The target is the IrrE N-terminal-like domain-containing protein from Pseudoalteromonas.

Target sequence: MLVIKDFYKQSIITDEQIKAAMAKVPMAHLKGLEYIVYDPSRFFQRSYVNVKPINYKVIGQYNQIPKKFICIHEILHKHEFYHVLYHEIGHHVFNYILTSQQRVSWVNDIYPCSTHFVSQYASKNAQEDFCESYSTFYTRPTDLAKDSKKSAFIRRCMTHSK

Starting binder, a minibinder of 88 residues: FDLDEFLEELEEELREAGVNPNFGWPLQDIRENGYSLDDLEEYIDELARQFAEDAAEDSNQTAAAARIAASAPAFVSVFRRLLRRFRR

In silico complex, binder last:
Amino acid sequence: MLVIKDFYKQSIITDEQIKAAMAKVPMAHLKGLEYIVYDPSRFFQRSYVNVKPINYKVIGQYNQIPKKFICIHEILHKHEFYHVLYHEIGHHVFNYILTSQQRVSWVNDIYPCSTHFVSQYASKNAQEDFCESYSTFYTRPTDLAKDSKKSAFIRRCMTHSK
Amino acid sequence: FDLDEFLEELEEELREAGVNPNFGWPLQDIRENGYSLDDLEEYIDELARQFAEDAAEDSNQTAAAARIAASAPAFVSVFRRLLRRFRR
């Protein structure tokens, strides 16, 4: 069960708003994700990242190993929080939920043939493009629609089959 | 533990084995996360499990599926062999 941690330490986003935002995401996409934590001191990040310097410019982060969780380090505006939240969920989806065939298709077929990036950051690499596209599906869907192959891929990810 | 050295040797050994070292995401993901040796063992175990689950799925008609089937076992084998070498 996903646990929401320490967001009482700020007043811009409530646990109820986080739960509502998470409820828009397919349940299958949250499988294995243990918690979402407000971590302004970066304590949780430092506890699980041993070999990489902390990048203090990063305001959200997904941790995969050994535990799967999302850190939010800074909350200034609600809209930006939601974009960051869905972006970090996108990392979980890309690394743990997508099939290997889906990941290979995105990395080798979709990203290299991009006709539009939803943000400058999306052009950094294939995984970041997926995460920005995933978030844009929720926060700015008309921007995602500008690349029909990416939009179709993301929509298929959101659709589950029984 | 020197992650850059590990990745350089991994790329070399994958190339020698005829496996595309840029399988799309694993090496890039590992660089971005800065994994320790223990983390890499967990990472490859998770990845191997995902490959096995996906191979059991009877949806084998894409170029991506063919690429995975051709390369995944060798990728995992090389990765694990190199990990054992780096632990010594």

Every structure and every outcome below, whether a gain, a loss or no change, is a computed estimate and not a laboratory measurement.

## Step 1: glutamate in place of Gln28

The first mutation put glutamate in place of Gln28 in the starting design, which was the current lead. The variant scored below it. Gln28 sits in the binder's second helix, where it made only light contact with the target's Asn125. With glutamate there, the prediction no longer settled on a trustworthy placement of the binder, so there were no new contacts to read. So slight a contact does not explain the drop. The starting design remained the lead.

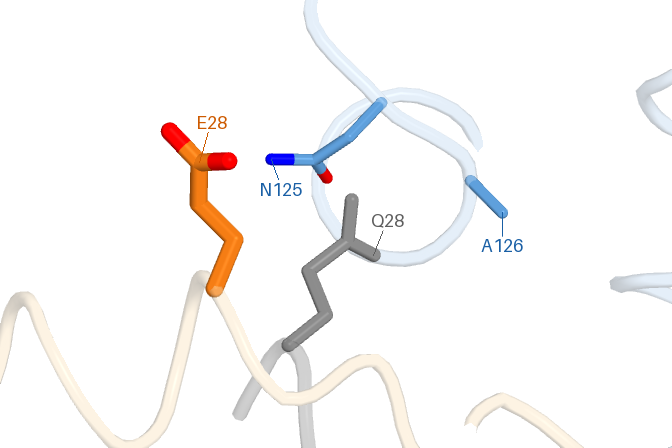
Glutamate (orange) in place of Gln28 (gray), laid onto the earlier design's pose near the target's Asn125 and Ala126 (blue). These views use one predicted model apiece and draw its polar contacts as dashes; only those that persist from model to model count as bonds in the text.

## Step 2: asparagine in place of Gly34

Next came asparagine in place of Gly34, in the loop between the binder's second and third helices. Predicted binding was far weaker than the current lead's. Gly34 had only brushed the target's Val51 and Lys52, and the asparagine variant gave no reliable pose. Glycine has no side chain, so a likely reason is that this tight spot has little room for one. The starting design stayed in the lead.

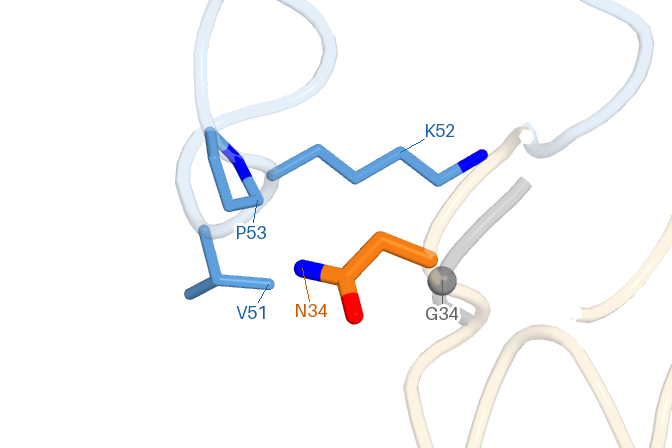
Asparagine in place of Gly34, beside the target's Val51, Lys52 and Pro53.

## Step 3: positions 25 and 35

Two mutations were made together: glutamine in place of Trp25 and methionine in place of Tyr35. The pair scored far below the current lead. Trp25, in the second helix, had packed against the target's Phe94, Arg103 and Val104, while Tyr35, in the loop that follows, had packed against Ile65. No dependable arrangement was predicted for the variant. Both changes removed an aromatic ring from a packed position, which may be why the interface suffered, but the step cannot say which loss mattered more. The lead was unchanged.

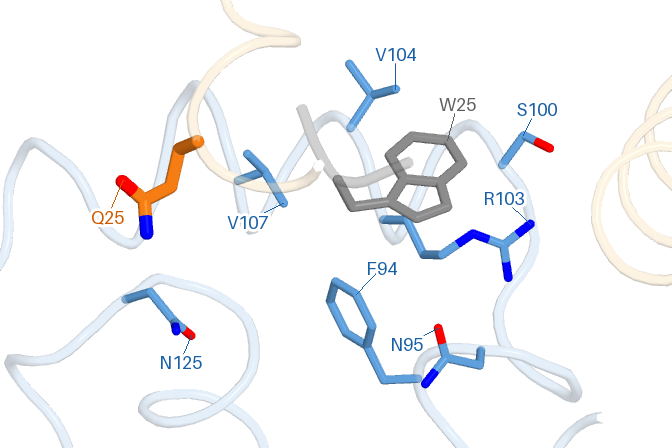
Glutamine in place of Trp25, laid onto the earlier pose among target residues including Phe94, Arg103 and Val104.

## Step 4: positions 12 and 50

Glutamine in place of Glu12 was combined with leucine in place of Gln50. The result was about level with the current lead, so the starting design was kept. Residue 12, in the first helix, had no steady contact with the target before or after. Gln50, in the third helix, had used its side chain to hydrogen-bond to the backbone of the target's Asn95 and to Arg103. Leucine cannot make such bonds, and it only grazed Asn95, Tyr96 and Ser100. Trp25 also lost its packing on Val104. Why these losses cost so little in the prediction is not clear from the contacts.

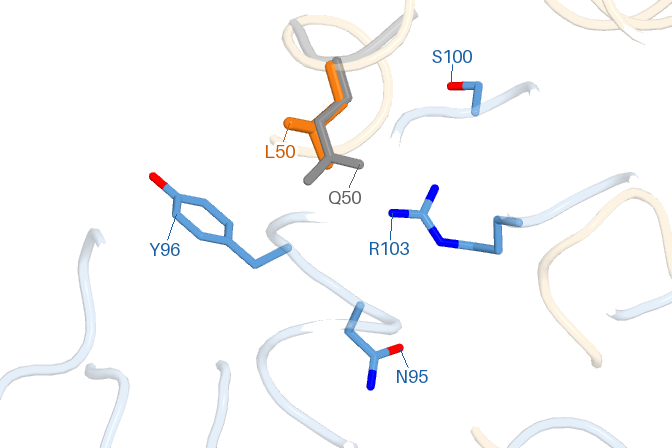
Leucine in place of Gln50, near the target's Asn95, Tyr96, Ser100 and Arg103.

## Step 5: tyrosine in place of Asp29

Here tyrosine took the place of Asp29, and the variant scored far below the current lead. Asp29 lies in the second helix and had touched the target's Gln64, Asn95 and Gln127 only lightly. The tyrosine version had no confident placement. Tyrosine is much larger than aspartate, so crowding is a plausible cause, though the missing pose leaves that untested. The starting design was carried on.

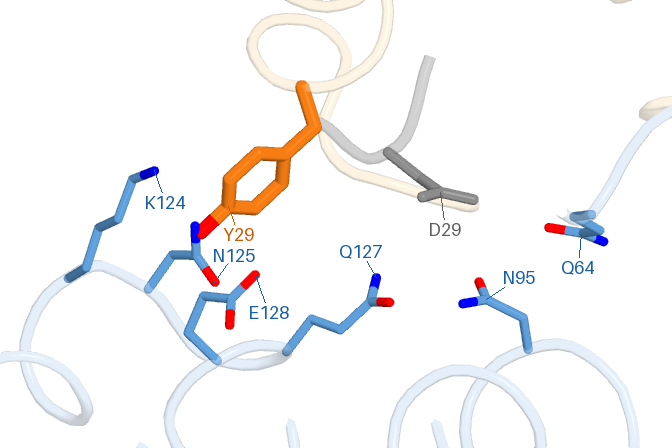
Tyrosine in place of Asp29, laid onto the earlier pose near target residues including Gln64, Asn95 and Gln127.

## Step 6: tyrosine in place of Asp54

Tyrosine was then tried in place of Asp54, near the end of the third helix. Predicted binding came out far weaker than the lead's. Asp54 had been well occupied: it packed against the target's Thr99 and Ser100, and hydrogen-bonded both to the backbone of Ser100 and to Ser100's side chain. The variant's pose could not be trusted. Tyrosine is bulkier and lacks the acid group, so it probably could not replace that compact, polar contact. The lead did not change.

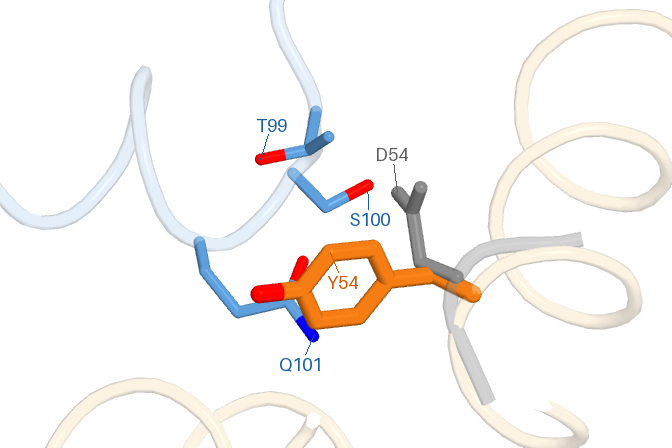
Tyrosine in place of Asp54, laid onto the earlier pose beside the target's Thr99, Ser100 and Gln101.

## Step 7: positions 35, 46 and 50

This step joined three mutations: tryptophan in place of Tyr35, tyrosine in place of Glu46 and leucine in place of Gln50. Together they scored far below the current lead. Tyr35 had packed on the target's Ile65, and Gln50 had its hydrogen bonds to Asn95's backbone and Arg103. Glu46, in the third helix, had formed a salt bridge with the target's Lys68 and a hydrogen bond to Gln64. No firm pose emerged. Tyrosine lacks the negative charge that paired with Lys68, which may have contributed, but the three changes cannot be separated. The starting design remained in place.

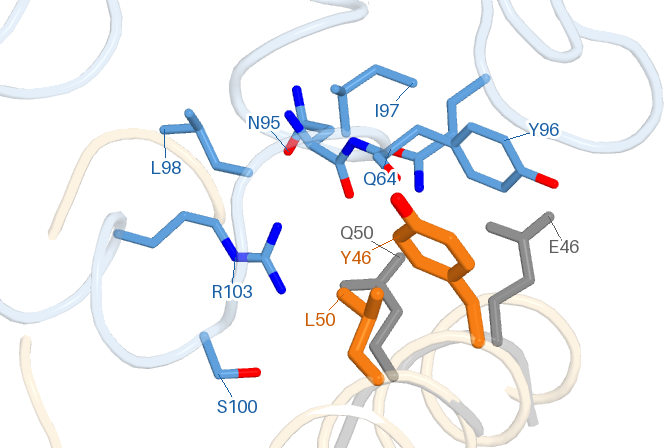
Tyrosine in place of Glu46 and leucine in place of Gln50, laid onto the earlier pose among target residues including Gln64, Asn95 and Arg103.

## Step 8: positions 46 and 50 again

Asparagine in place of Glu46 was paired with tyrosine in place of Gln50. Again predicted binding was far weaker than the lead's, and again the binder had no reliable placement. The contacts at stake were the same: Glu46 with the target's Lys68 and Gln64, and Gln50 with Asn95's backbone and Arg103. Asparagine is polar but uncharged, so it could not have kept the salt bridge, a likely part of the loss. How much tyrosine at position 50 added is unknown. The lead stood.

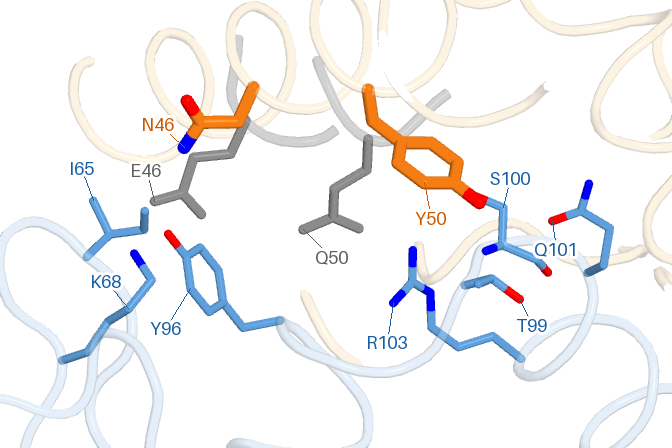
Asparagine in place of Glu46 and tyrosine in place of Gln50, laid onto the earlier pose among target residues including Lys68, Tyr96 and Arg103.

## Step 9: positions 23, 35 and 50

Three mutations came together: tryptophan in place of Phe23, tryptophan in place of Tyr35 and threonine in place of Gln50. The combination scored far below the current lead, with no dependable pose. Phe23, in the loop before the second helix, had only skimmed the target's Val104. Tyr35 had its packing on Ile65, and Gln50 its two hydrogen bonds. Tryptophan is larger than either residue it replaced, so a poor fit is possible, but nothing here isolates one change from the others. The starting design was kept.

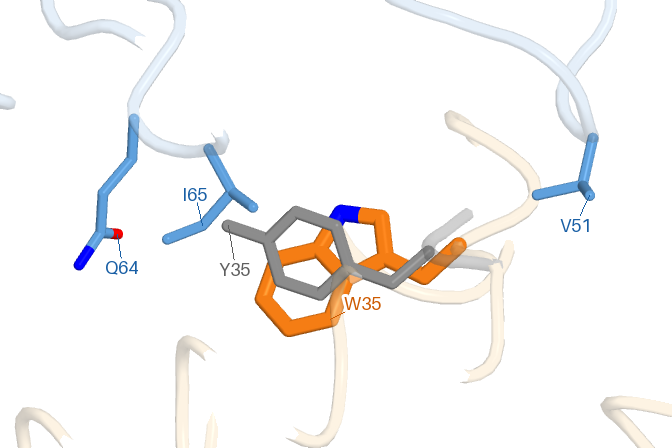
Tryptophan in place of Tyr35, laid onto the earlier pose near the target's Val51, Gln64 and Ile65.

## Step 10: leucine in place of Asp39

Leucine replaced Asp39, at the start of the third helix, and the variant fell far below the current lead. Asp39 had packed against the target's Ile65. An apolar leucine might seem a natural partner for isoleucine, yet no confident pose was found. The contacts do not explain so large a loss. The lead was not replaced.

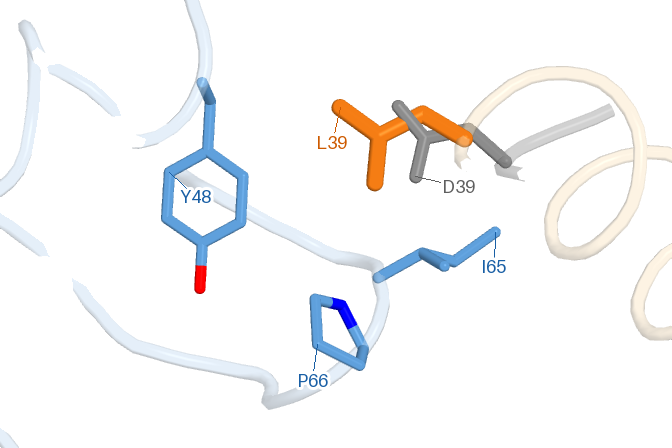
Leucine in place of Asp39, near the target's Tyr48, Ile65 and Pro66.

## Step 11: leucine in place of Tyr35

This time position 35 was changed alone, with leucine in place of Tyr35. Predicted binding was far weaker than the lead's. Tyr35 had packed on the target's Ile65, and the leucine variant had no trustworthy pose. Leucine is apolar but not aromatic, which suggests that the ring itself matters in this loop. The starting design was still the lead.

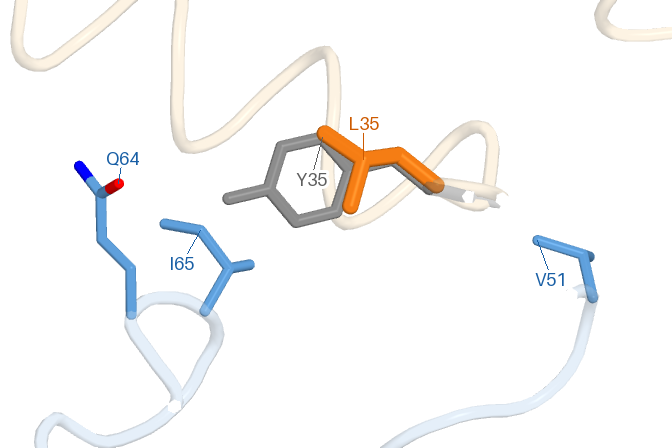
Leucine in place of Tyr35, laid onto the earlier pose near the target's Val51, Gln64 and Ile65.

## Step 12: positions 21, 28 and 29

Three mutations were combined: glutamate in place of Pro21, glutamate in place of Gln28 and isoleucine in place of Asp29. The variant scored far above the starting design and became the current lead. Residue 21, in the loop before the second helix, had no steady contact as proline; as glutamate, its backbone hydrogen-bonded to the target's Asn108. Glu28 held no steady contact. Ile29 packed on Asn95, where Asp29 had made only light touches, perhaps because its apolar side chain suits packing better than a charged one.

Elsewhere, Tyr43 came to pack on Gln64, while Trp25 lost its packing on Val104, Gln50 its bond to Asn95's backbone, and Ala64 its packing on Gln101. The gain belongs to the trio, not to any one member.

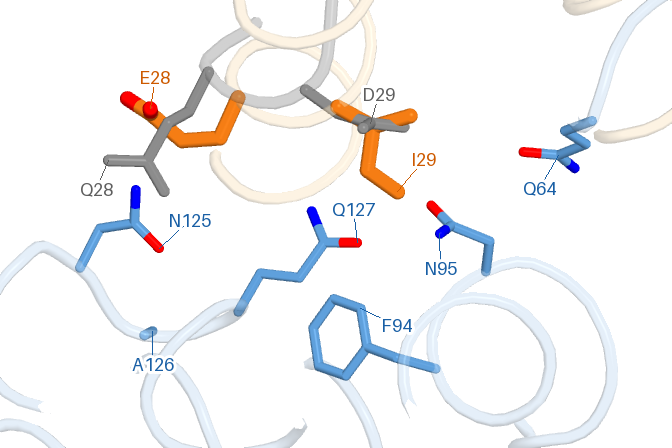
Isoleucine in place of Asp29 and glutamate in place of Gln28, among target residues including Asn95, Asn125 and Gln127.

## Step 13: arginine in place of Glu53

Arginine in place of Glu53, in the third helix, scored above the current lead and took over from it. Glu53 had no steady contact with the target. Arginine's side chain hydrogen-bonded to the backbone of the target's Tyr96 and Leu98, probably helped by its length and polarity. It also lay near Arg103, a like charge that would be expected to count against it. Gln50 regained its hydrogen bond to Asn95's backbone, and Glu32 lost a salt bridge with Lys124. As a single mutation, this one can be credited with the predicted gain.

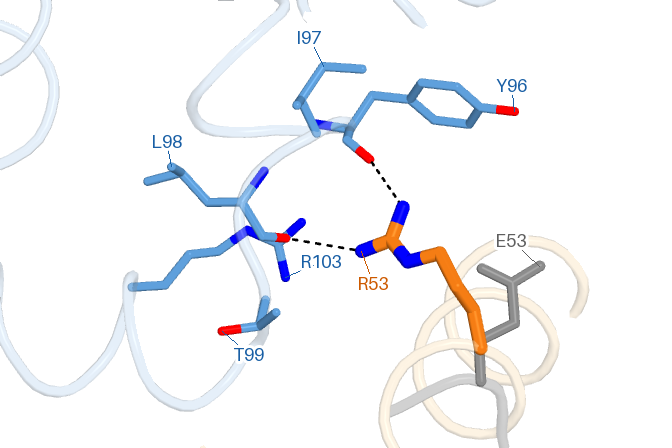
Arginine in place of Glu53, near target residues including Tyr96, Leu98 and Arg103.

## Step 14: positions 31, 32 and 51

Glutamine in place of Arg31, valine in place of Glu32 and methionine in place of Phe51 were tried together. The variant scored below the current lead, which was retained. Residue 31 had no steady contact either way. Glu32, in the second helix, had hydrogen-bonded to the target's Asn125 despite lying near the like-charged Glu128; valine, which cannot form that bond through its side chain, made no steady contact. Phe51, in the third helix, had packed on Ser100, which methionine only grazed. Glu28 gained packing on Asn125, but Arg53 lost its bond to Leu98's backbone and moved away from Arg103. The weaker contacts at 32 and 51 may both have contributed.

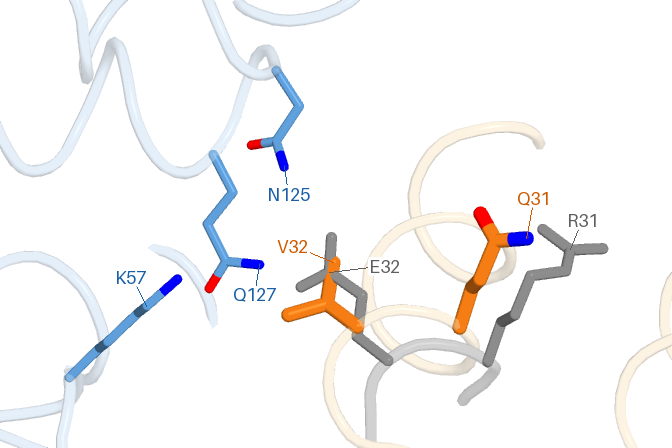
Valine in place of Glu32 and glutamine in place of Arg31, near the target's Lys57, Asn125 and Gln127.

## Step 15: positions 46 and 50 once more

Glycine in place of Glu46 and isoleucine in place of Gln50 went in together, and predicted binding was far weaker than the current lead's. In the lead, Glu46 bonded to the target's Gln64, paired with Lys68 and packed on Tyr96. Glycine made no steady contact at all. Ile50 packed on Tyr96 but gave up the hydrogen bonds to Asn95's backbone and Arg103. A new hydrogen bond from Glu28 to Asn125 did not make up the difference. Losing charge and polar bonding at once is a likely cause, though the shares are unknown. The lead held.

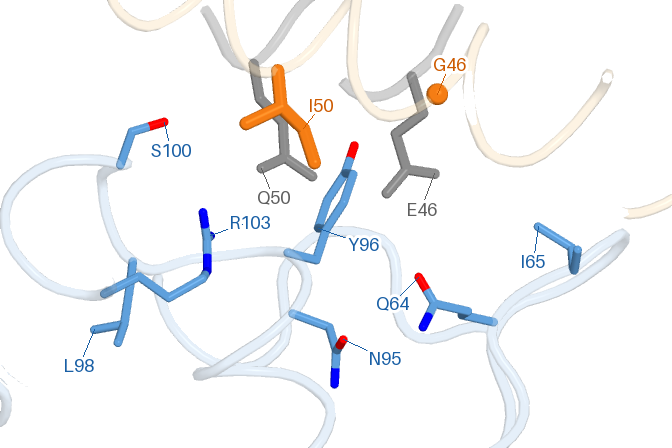
Isoleucine in place of Gln50 and glycine in place of Glu46, among target residues including Gln64, Tyr96 and Arg103.

## Step 16: threonine in place of Asn33

Threonine replaced Asn33, at the end of the second helix. The variant scored far below the current lead and had no reliable pose. Asn33 had barely met the target's Val49, so its contacts do not account for a loss of this size. The lead from step 13 was kept.

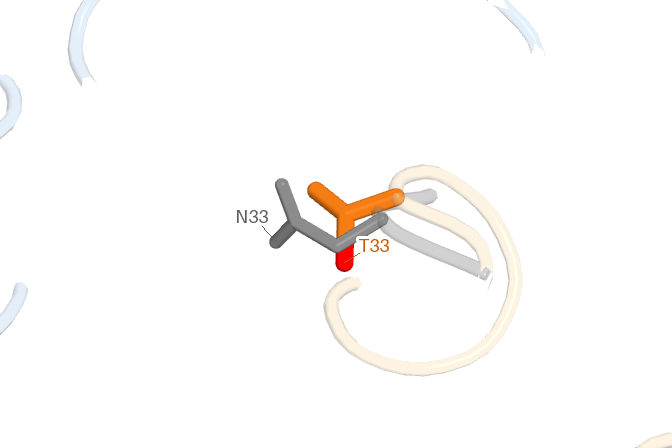
Threonine in place of Asn33, laid onto the earlier pose, with no target residue close enough to be drawn.

## Step 17: positions 35 and 64

Phenylalanine in place of Tyr35 was paired with leucine in place of Ala64. The pair scored above the current lead and replaced it. Phe35 kept the packing on the target's Ile65. At the start of the fourth helix, Ala64 had only brushed Gln101, whereas Leu64 packed on both Gln101 and Val104, as a larger apolar side chain plausibly would. Asn22 also came to pack on Val104, and Thr62 on Gln101. The two mutations share the credit.

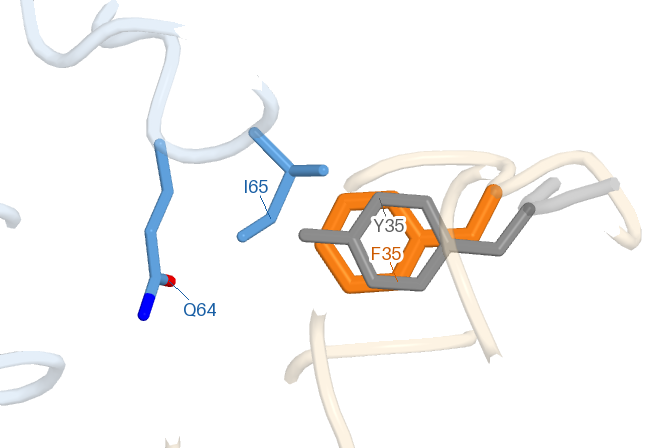
Phenylalanine in place of Tyr35, near the target's Gln64 and Ile65.

## Step 18: positions 54, 62 and 68

Methionine in place of Asp54, serine in place of Thr62 and glutamine in place of Ile68 were made together. They scored far below the current lead, and the pose was not dependable. Asp54 had packed on the target's Thr99 and hydrogen-bonded to Ser100 and its backbone. Thr62, in the loop before the fourth helix, had bonded to and packed on Gln101. Ile68, in that helix, had packed on Ser100, Gln101 and Val104. Methionine cannot supply aspartate's charge, and glutamine is more polar than isoleucine; either could have hurt, but the step does not separate them.

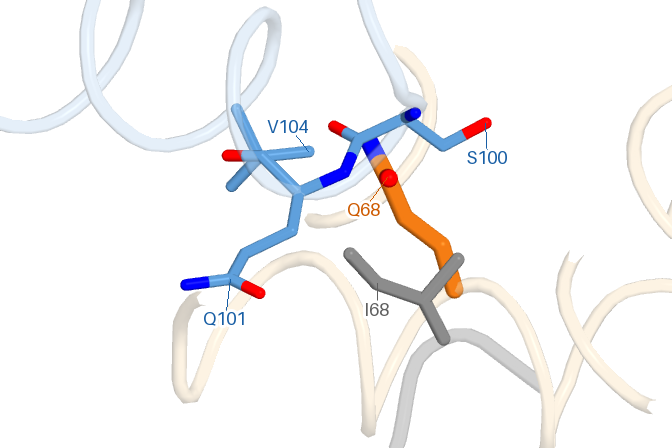
Glutamine in place of Ile68, laid onto the earlier pose beside the target's Ser100, Gln101 and Val104.

## The best design and what this target wants

The best design overall was the one from step 17, which scored far above the start. It carries Glu21, Glu28, Ile29, Phe35, Arg53 and Leu64.

Final binder sequence: FDLDEFLEELEEELREAGVNENFGWPLEIIRENGFSLDDLEEYIDELARQFARDAAEDSNQTALAARIAASAPAFVSVFRRLLRRFRR

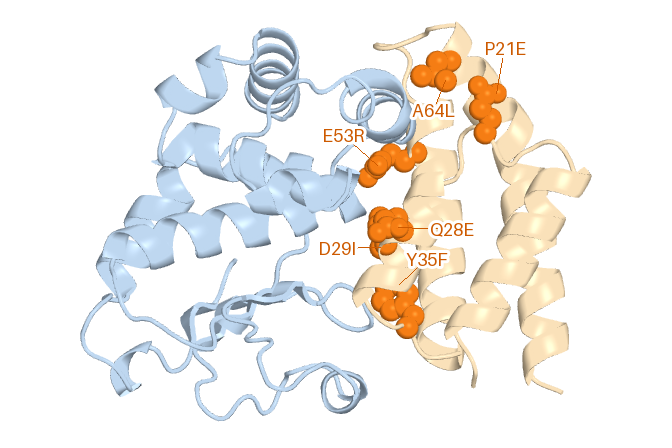
The whole final complex, with the target in pale blue, the binder in pale orange and the side chains that differ from the start as orange spheres.

The predictions favor a binder whose third helix carries polar and charged side chains matched to the target. Arg53, reaching the backbone of Tyr96 and Leu98, has the clearest support, since it was tested alone. Asp54 suits Ser100: tyrosine alone was far worse, and methionine failed within a trio. Glu46 pairs with Lys68, and each uncharged replacement came with a large loss, though always alongside a change at position 50. Gln50 itself is less certain, because leucine there was roughly neutral in one pairing.

Around this helix, the predictions favor apolar and aromatic packing. Position 35 seems to need an aromatic ring against Ile65: leucine alone failed, and phenylalanine was carried forward, but tryptophan appeared only in losing combinations. Leu64 and Ile68 pack on Gln101 and Val104, and Trp25 on Arg103, although these positions were changed only in company. Ile29 also arrived in a group, while tyrosine there failed alone.

The changes to avoid include some at positions with little contact. Asparagine at Gly34, threonine at Asn33 and leucine at Asp39 each brought a large predicted loss alone. Glutamate at position 28 scored worse alone yet belonged to a successful trio, so its value depends on its surroundings.